The target is a uracil DNA glycosylase superfamily protein from Alphaproteobacteria.

Target sequence: MFSLDRSLLPAANQFLADLDTQWRAATGLNNRADYSINYSPICPCPLMVLGLNPGGSADNFKLVDVAAGGSEYIEGYGPTSQNIGRLLQLTLGVSSPEGIRTVQGSNVIWRRSPNMQSLGIRVPVAAKETAPHLARLISYIGPRAILFGGKAAYDAFLGAHKARVVTQGETILGPNGSSQAVYFGHSALSLPYLSGNVEAFIVLHPSKGLRDPAVNRLKFHFARLFTA

Starting binder, a 77-residue minibinder: SLSITDKAVALFVYAKGYVNSDELVQIYLDFVIKYDLAKTEEERNKAFDDLAEDVKAFFRKNGVSTKVVDDFVEKHQ

A model of the two together, with the target as the first chain:
């Protein structure tokens, strides 16, 4: 479904290099261990995945070679990346990992931290810092849909990107109806830097496991959006 | 063998090939809600049967033979 055309890698890699240079200049971050921009080759794709921020410590993580065509959702070693890869293969109905290779993964905040307390910056501030650079990435990818790994990522994105909710779709809450436990969410968003609306989907952070009602909704919406 | 939800997705994609409209999308989403509220496998199978009947009614309204739905259901049993 979303296979890589390797002839696009030189342009994708040049775009990443320019984006990385702008980000480093704006933030003063010079160590690649302190942040992550993307988890797959930067090619146009109708589907993106956004988490809140890259996890792990600067001295204990491993990244695939995206410049060579690697995807964390296929070749990645971490349980979060593996869970996202499994979710994408299942919900897109693909028979091979190659069918998800260009699904772009990023975060609302690019600064790495083992947890939000150690980030050292308030979430809205960090998301606002990232927003102009992430907006440039989103504009290049041109998604019809963004899958958010948790409501916190979705809320931070709405605030930082000045997103307008055009349509509020179905929401499924976990036990006790807490707004913090959103098992599935769906909305349509208008973004200042995209000409059309983008559909937003919320699932639990992938480390918290897959929920059947959310998986079933994504299967149907992705068939609606991505099949002829 | 396909799960009930995978069969429903396959039926949706198949039906879209004949008539693509917002009504078909709503029929499909109504199925998802019925499936999730079901408490037994019998109720889940009933939700799929209801989906097949709703797609046939939709096809009748749009001048498409309902036999294509019956053939799809038979093929995926």

All structures and all effects of mutations described here are computational predictions, not measurements.

The first variant carries L29F in helix 2 of the binder, and its predicted effect is negative. L29 has no stable contact with the target, and with phenylalanine the binder cannot be placed reliably. No lost contact explains the result, and the starting design remains the current lead.

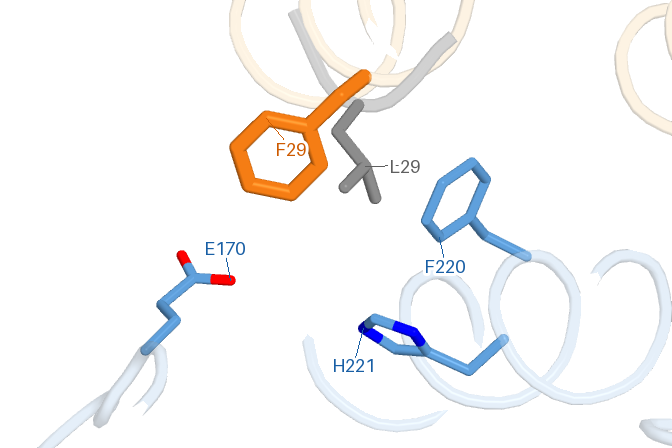
L29F near target E170, F220 and H221, with the old side chain in gray, the new one in orange and target residues in blue. These views use one predicted model apiece and draw its polar contacts as dashes; the text goes by what most predictions agree on, which may be fewer bonds.

A8I, in helix 1, has a strongly negative predicted effect. A8 rests against target F220, whereas the isoleucine variant has no well-defined binding mode. A branched side chain may need more room than this spot beside the aromatic ring allows.

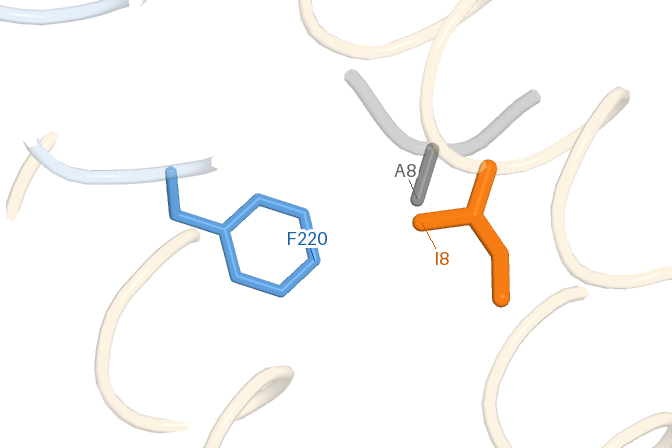
A8I superimposed on the current lead's pose, beside target F220.

For D36Q, in helix 2, the predicted effect is also strongly negative. D36 lies against target P213 and forms a salt bridge with target R217. Glutamine can still form hydrogen bonds but has no charge, and the variant's placement is uncertain, which suggests that the charge pair matters.

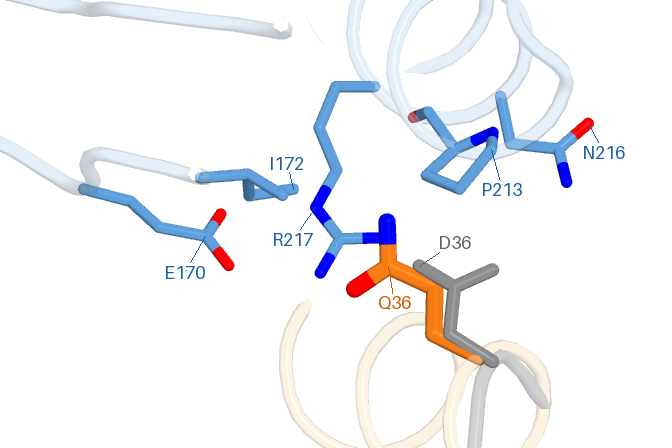
D36Q overlaid on the current lead's pose, with target residues including P213, N216 and R217.

The helix 1 mutation T5V has a large positive predicted effect. T5 only grazes target N216, K219 and F220, while V5 settles against N216. Valine keeps the branched shape of threonine but has a methyl in place of the hydroxyl, which probably makes it easier to bury. This variant becomes the current lead.

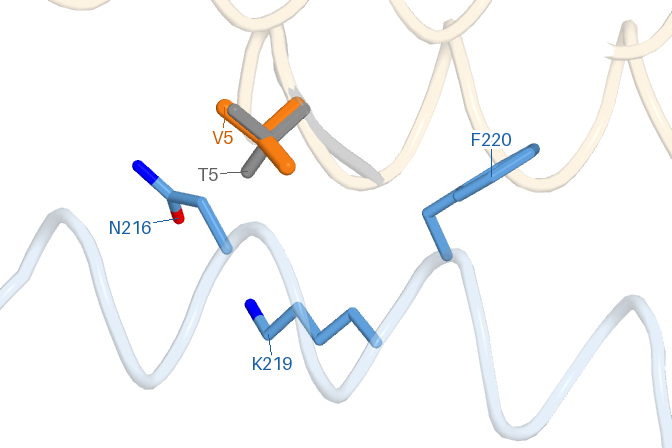
T5V with target N216, K219 and F220.

Adding F12L, also in helix 1, gives a strongly positive predicted effect. F12 contacts target A223 and R224, whereas L12 lies against target F220. Elsewhere, binder V13 gains contact with target A223, and binder Y28 forms a hydrogen bond to the backbone of target N216. The benefit may come from a shift in how both helices sit, although the contacts do not single out a cause. The current lead now carries T5V and F12L.

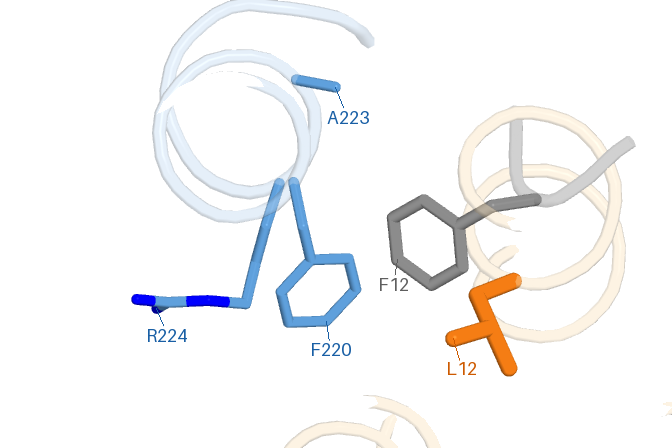
F12L with target F220, A223 and R224.

With L29K in helix 2, the predicted effect is strongly negative. In the current lead, L29 touches target E170, so a lysine might be expected to form a salt bridge there. Instead, no dependable arrangement of the complex emerges. A long, charged side chain may be hard to accommodate here even with an acidic neighbor.

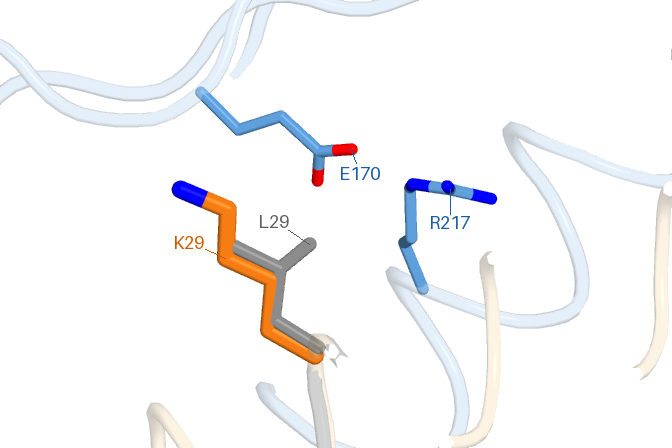
L29K superimposed on the current lead's pose, near target E170 and R217.

Y28H, in helix 2, produces a large negative predicted effect. H28 still contacts target F220 but lacks the tyrosine's hydrogen bond to the backbone of target N216. Binder L12 and V25 lose contact with F220, and binder V13 with target A223. New contacts, from binder A8 to F220 and from binder K16 to target T227 and the A223 backbone, do not compensate. The smaller, more polar ring probably gives less support to the hydrophobic cluster around F220.

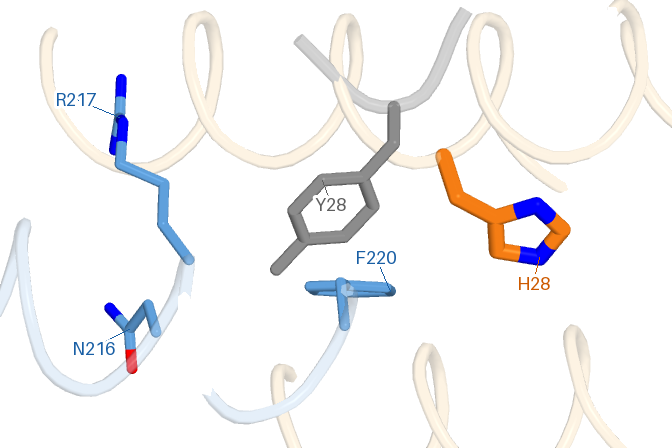
Y28H with target N216, R217 and F220.

The predicted effect of D6Y, in helix 1, is strongly negative. D6 forms a salt bridge with target K219, which a neutral, bulky tyrosine cannot reproduce, and the variant's position on the target is unresolved. As at binder position 36, an acidic side chain facing a basic target residue appears to be important.

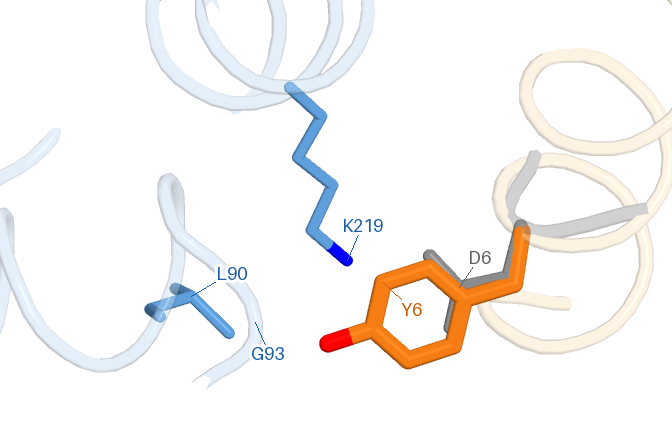
D6Y overlaid on the current lead's pose, with target L90, G93 and K219.

V5Y, in the same helix, likewise has a strongly negative predicted effect. V5 fits against target N216, but with tyrosine the binder has no reliable placement. Taken with T5V, this suggests that the site suits a compact nonpolar group and has little room for a large ring.

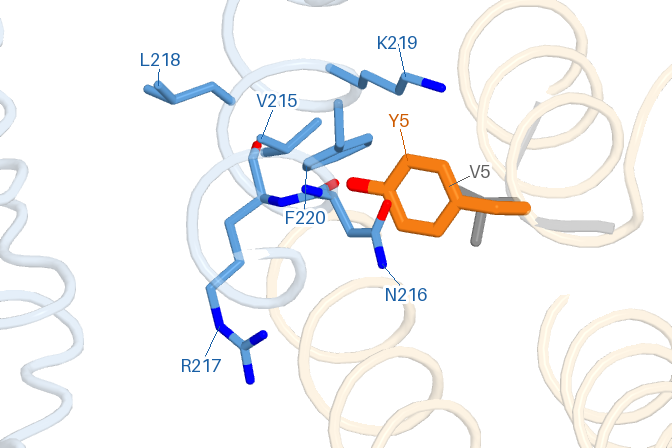
V5Y superimposed on the current lead's pose, beside target residues V215 through F220.

For L12Y, in helix 1, the predicted effect is roughly neutral. Y12 keeps the leucine's contact with target F220 and also reaches target A223 and R224. Binder K16 gains packing against target T227 and hydrogen bonds to that residue and the A223 backbone. In exchange, binder V9 loses F220, binder V13 loses A223, and binder Y28 loses its hydrogen bond to the target N216 backbone. These changes seem to cancel, so an aromatic ring at position 12 is not in itself a liability. The current lead keeps L12.

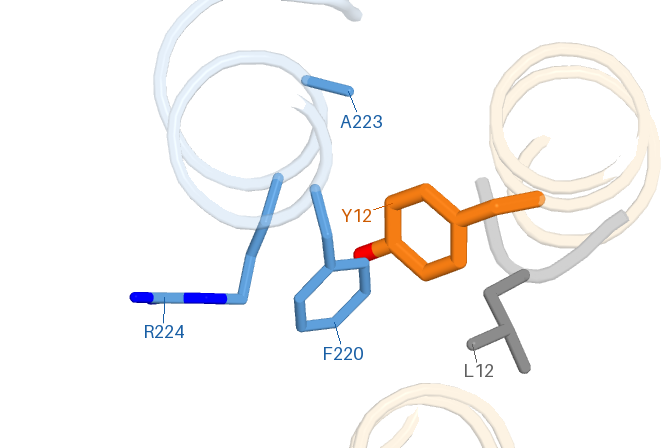
L12Y with target F220, A223 and R224.

The helix 2 mutation L29F, now on the background of T5V and F12L, has a strongly negative predicted effect. Leucine here contacts target E170, while phenylalanine again leaves the complex poorly defined. A penalty on both backgrounds suggests that the ring itself fits badly at this position.

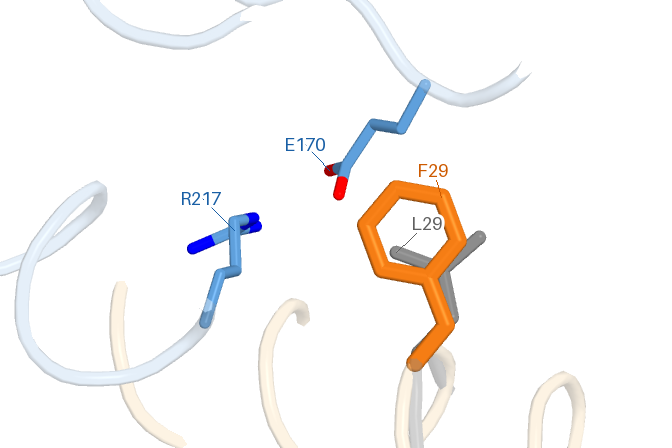
L29F overlaid on the current lead's pose, near target E170 and R217.

K16F changes helix 1, with a large negative predicted effect. K16 only brushes target R224, T227 and A228 in the current lead, yet the phenylalanine variant cannot be positioned with confidence. Such light contacts hardly explain the size of the loss. However, K16 donates hydrogen bonds to this region in the starting design and several variants, which a phenyl ring cannot do.

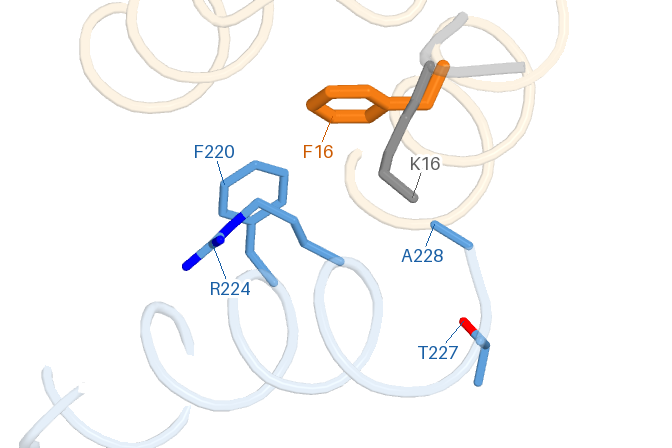
K16F with target F220, R224, T227 and A228.

In helix 2, V32F has a positive predicted effect. V32 contacts target R217, whereas F32 extends across target N216, R217 and F220. Binder L12 also gains target A223 and R224, and binder K16 forms a hydrogen bond to target T227. Binder V9 loses F220, binder V13 loses A223, and the hydrogen bond from binder Y28 to the N216 backbone disappears. The larger ring probably covers surface that valine leaves open, enough to outweigh these losses. V32F joins T5V and F12L in the current lead.

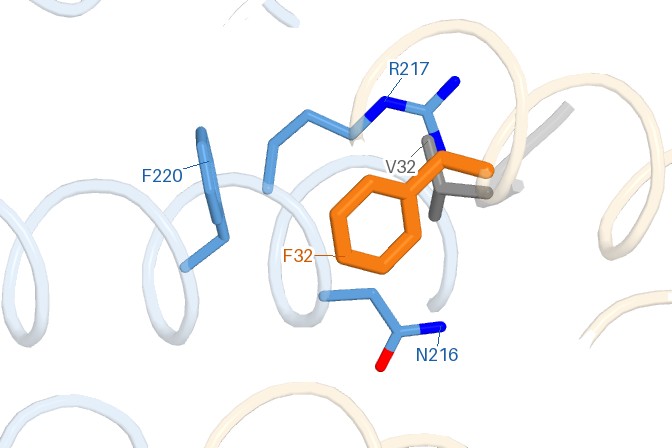
V32F with target N216, R217 and F220.

The predicted effect of V25T, in helix 2, is negligible. V25 lies against target F220 and R224, and T25 retains only F220. Binder V13 gains contact with target T227, while binder L29 loses target E170. Threonine's similar shape seems sufficient here despite its hydroxyl, but the current lead retains valine.

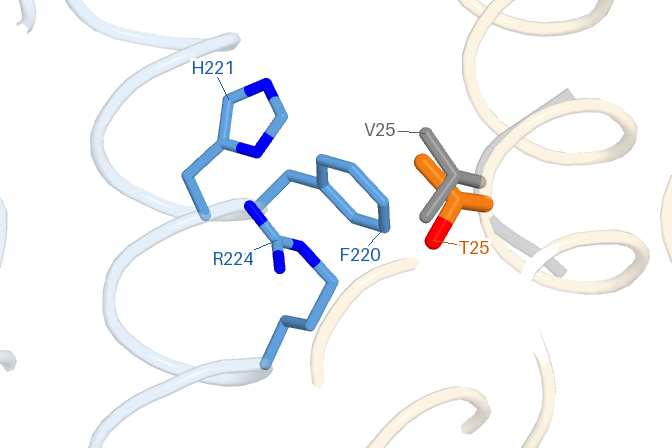
V25T with target F220, H221 and R224.

L12V, in helix 1, gives a strongly negative predicted effect. L12 spans target F220, A223 and R224, while V12 reaches only F220. Binder V9 regains F220, but binder K16 loses its hydrogen bond to target T227. Valine is shorter than leucine and less favorable in a helix, and either property could contribute.

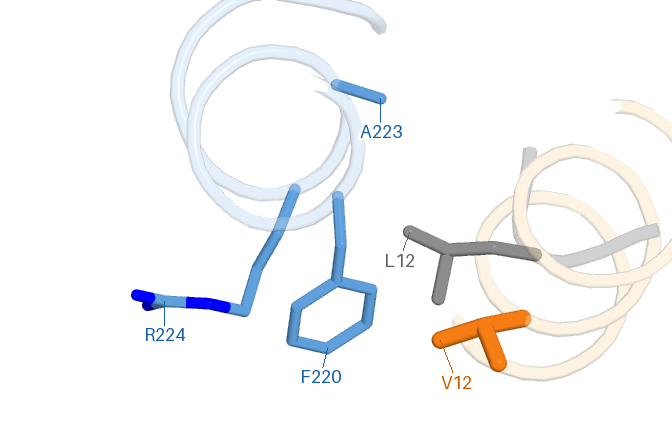
L12V with target F220, A223 and R224.

With L29G in helix 2, the predicted effect is essentially neutral. Glycine gives up the leucine's contact with target E170 and makes no lasting contact of its own. That interaction therefore looks dispensable, and the penalties for phenylalanine and lysine more likely come from what those side chains introduce. The mutation is not carried forward.

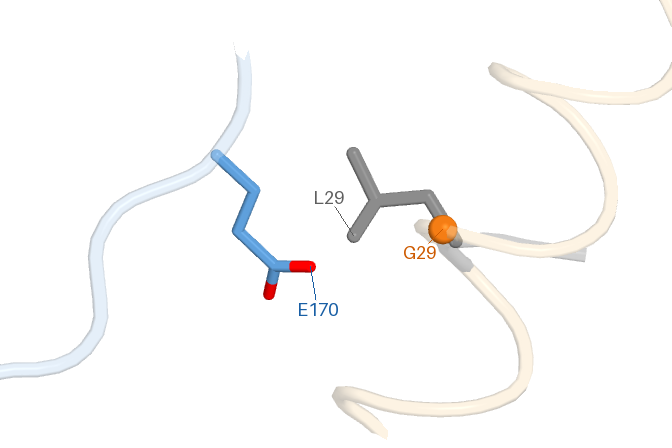
L29G beside target E170.

Y28W, also in helix 2, has no appreciable predicted effect. Tyrosine and tryptophan both rest against target F220. Set beside the histidine variant, this suggests that a large, mostly nonpolar ring is what the position needs, and that the tyrosine hydroxyl is not essential on this background. The current lead keeps Y28.

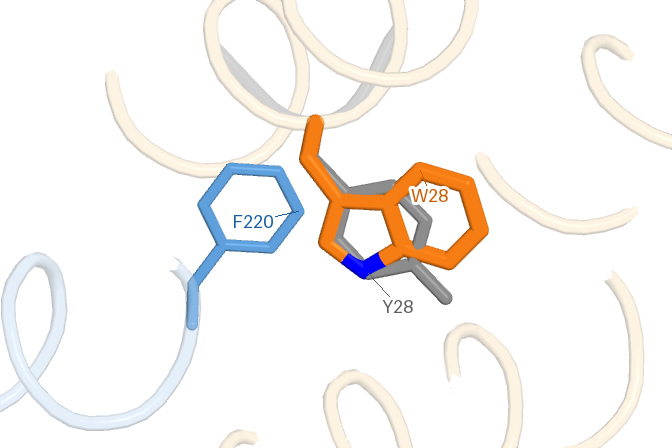
Y28W beside target F220.

The best design overall carries T5V, F12L and V32F. Their combined predicted effect relative to the starting design is strongly positive, and the interface is modelled with confidence.

Final sequence: SLSIVDKAVALLVYAKGYVNSDELVQIYLDFFIKYDLAKTEEERNKAFDDLAEDVKAFFRKNGVSTKVVDDFVEKHQ

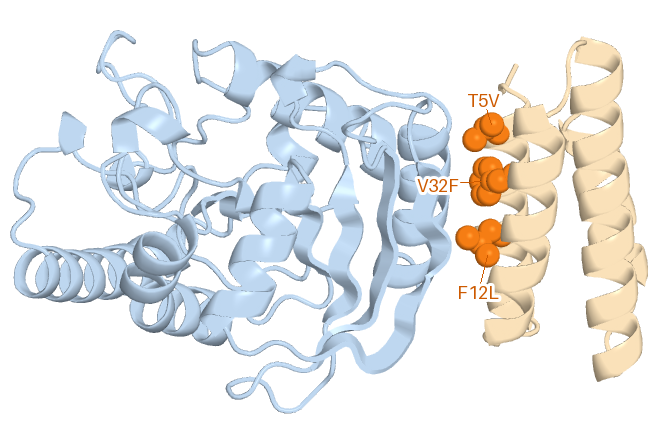
The whole final complex, with the target in pale blue, the binder in pale orange and the side chains that differ from the start as orange spheres.

The predictions favor a binder that lays helices 1 and 2 over the target helix running from P213 to R224 and surrounds target F220 with nonpolar side chains from binder positions 12, 25, 28 and 32. At position 12, leucine and tyrosine do about equally well, while phenylalanine and valine do far worse than leucine. Position 25 accepts valine or threonine, position 28 accepts tyrosine or tryptophan but not histidine, and position 32 does better with phenylalanine than with valine. Beside this core, a compact valine at binder position 5 is favored against target N216.

Charged side chains flank the core. Binder D6 pairs with target K219, which binder V9 also touches. Binder D36 pairs with target R217, and binder K16 forms hydrogen bonds to target T227 and the backbone of target R224. The predictions favor keeping these charges, since every neutral replacement tried is strongly penalized. They also disfavor isoleucine in place of binder A8, tyrosine at binder position 5, and phenylalanine or lysine at binder position 29, where leucine or even glycine is enough.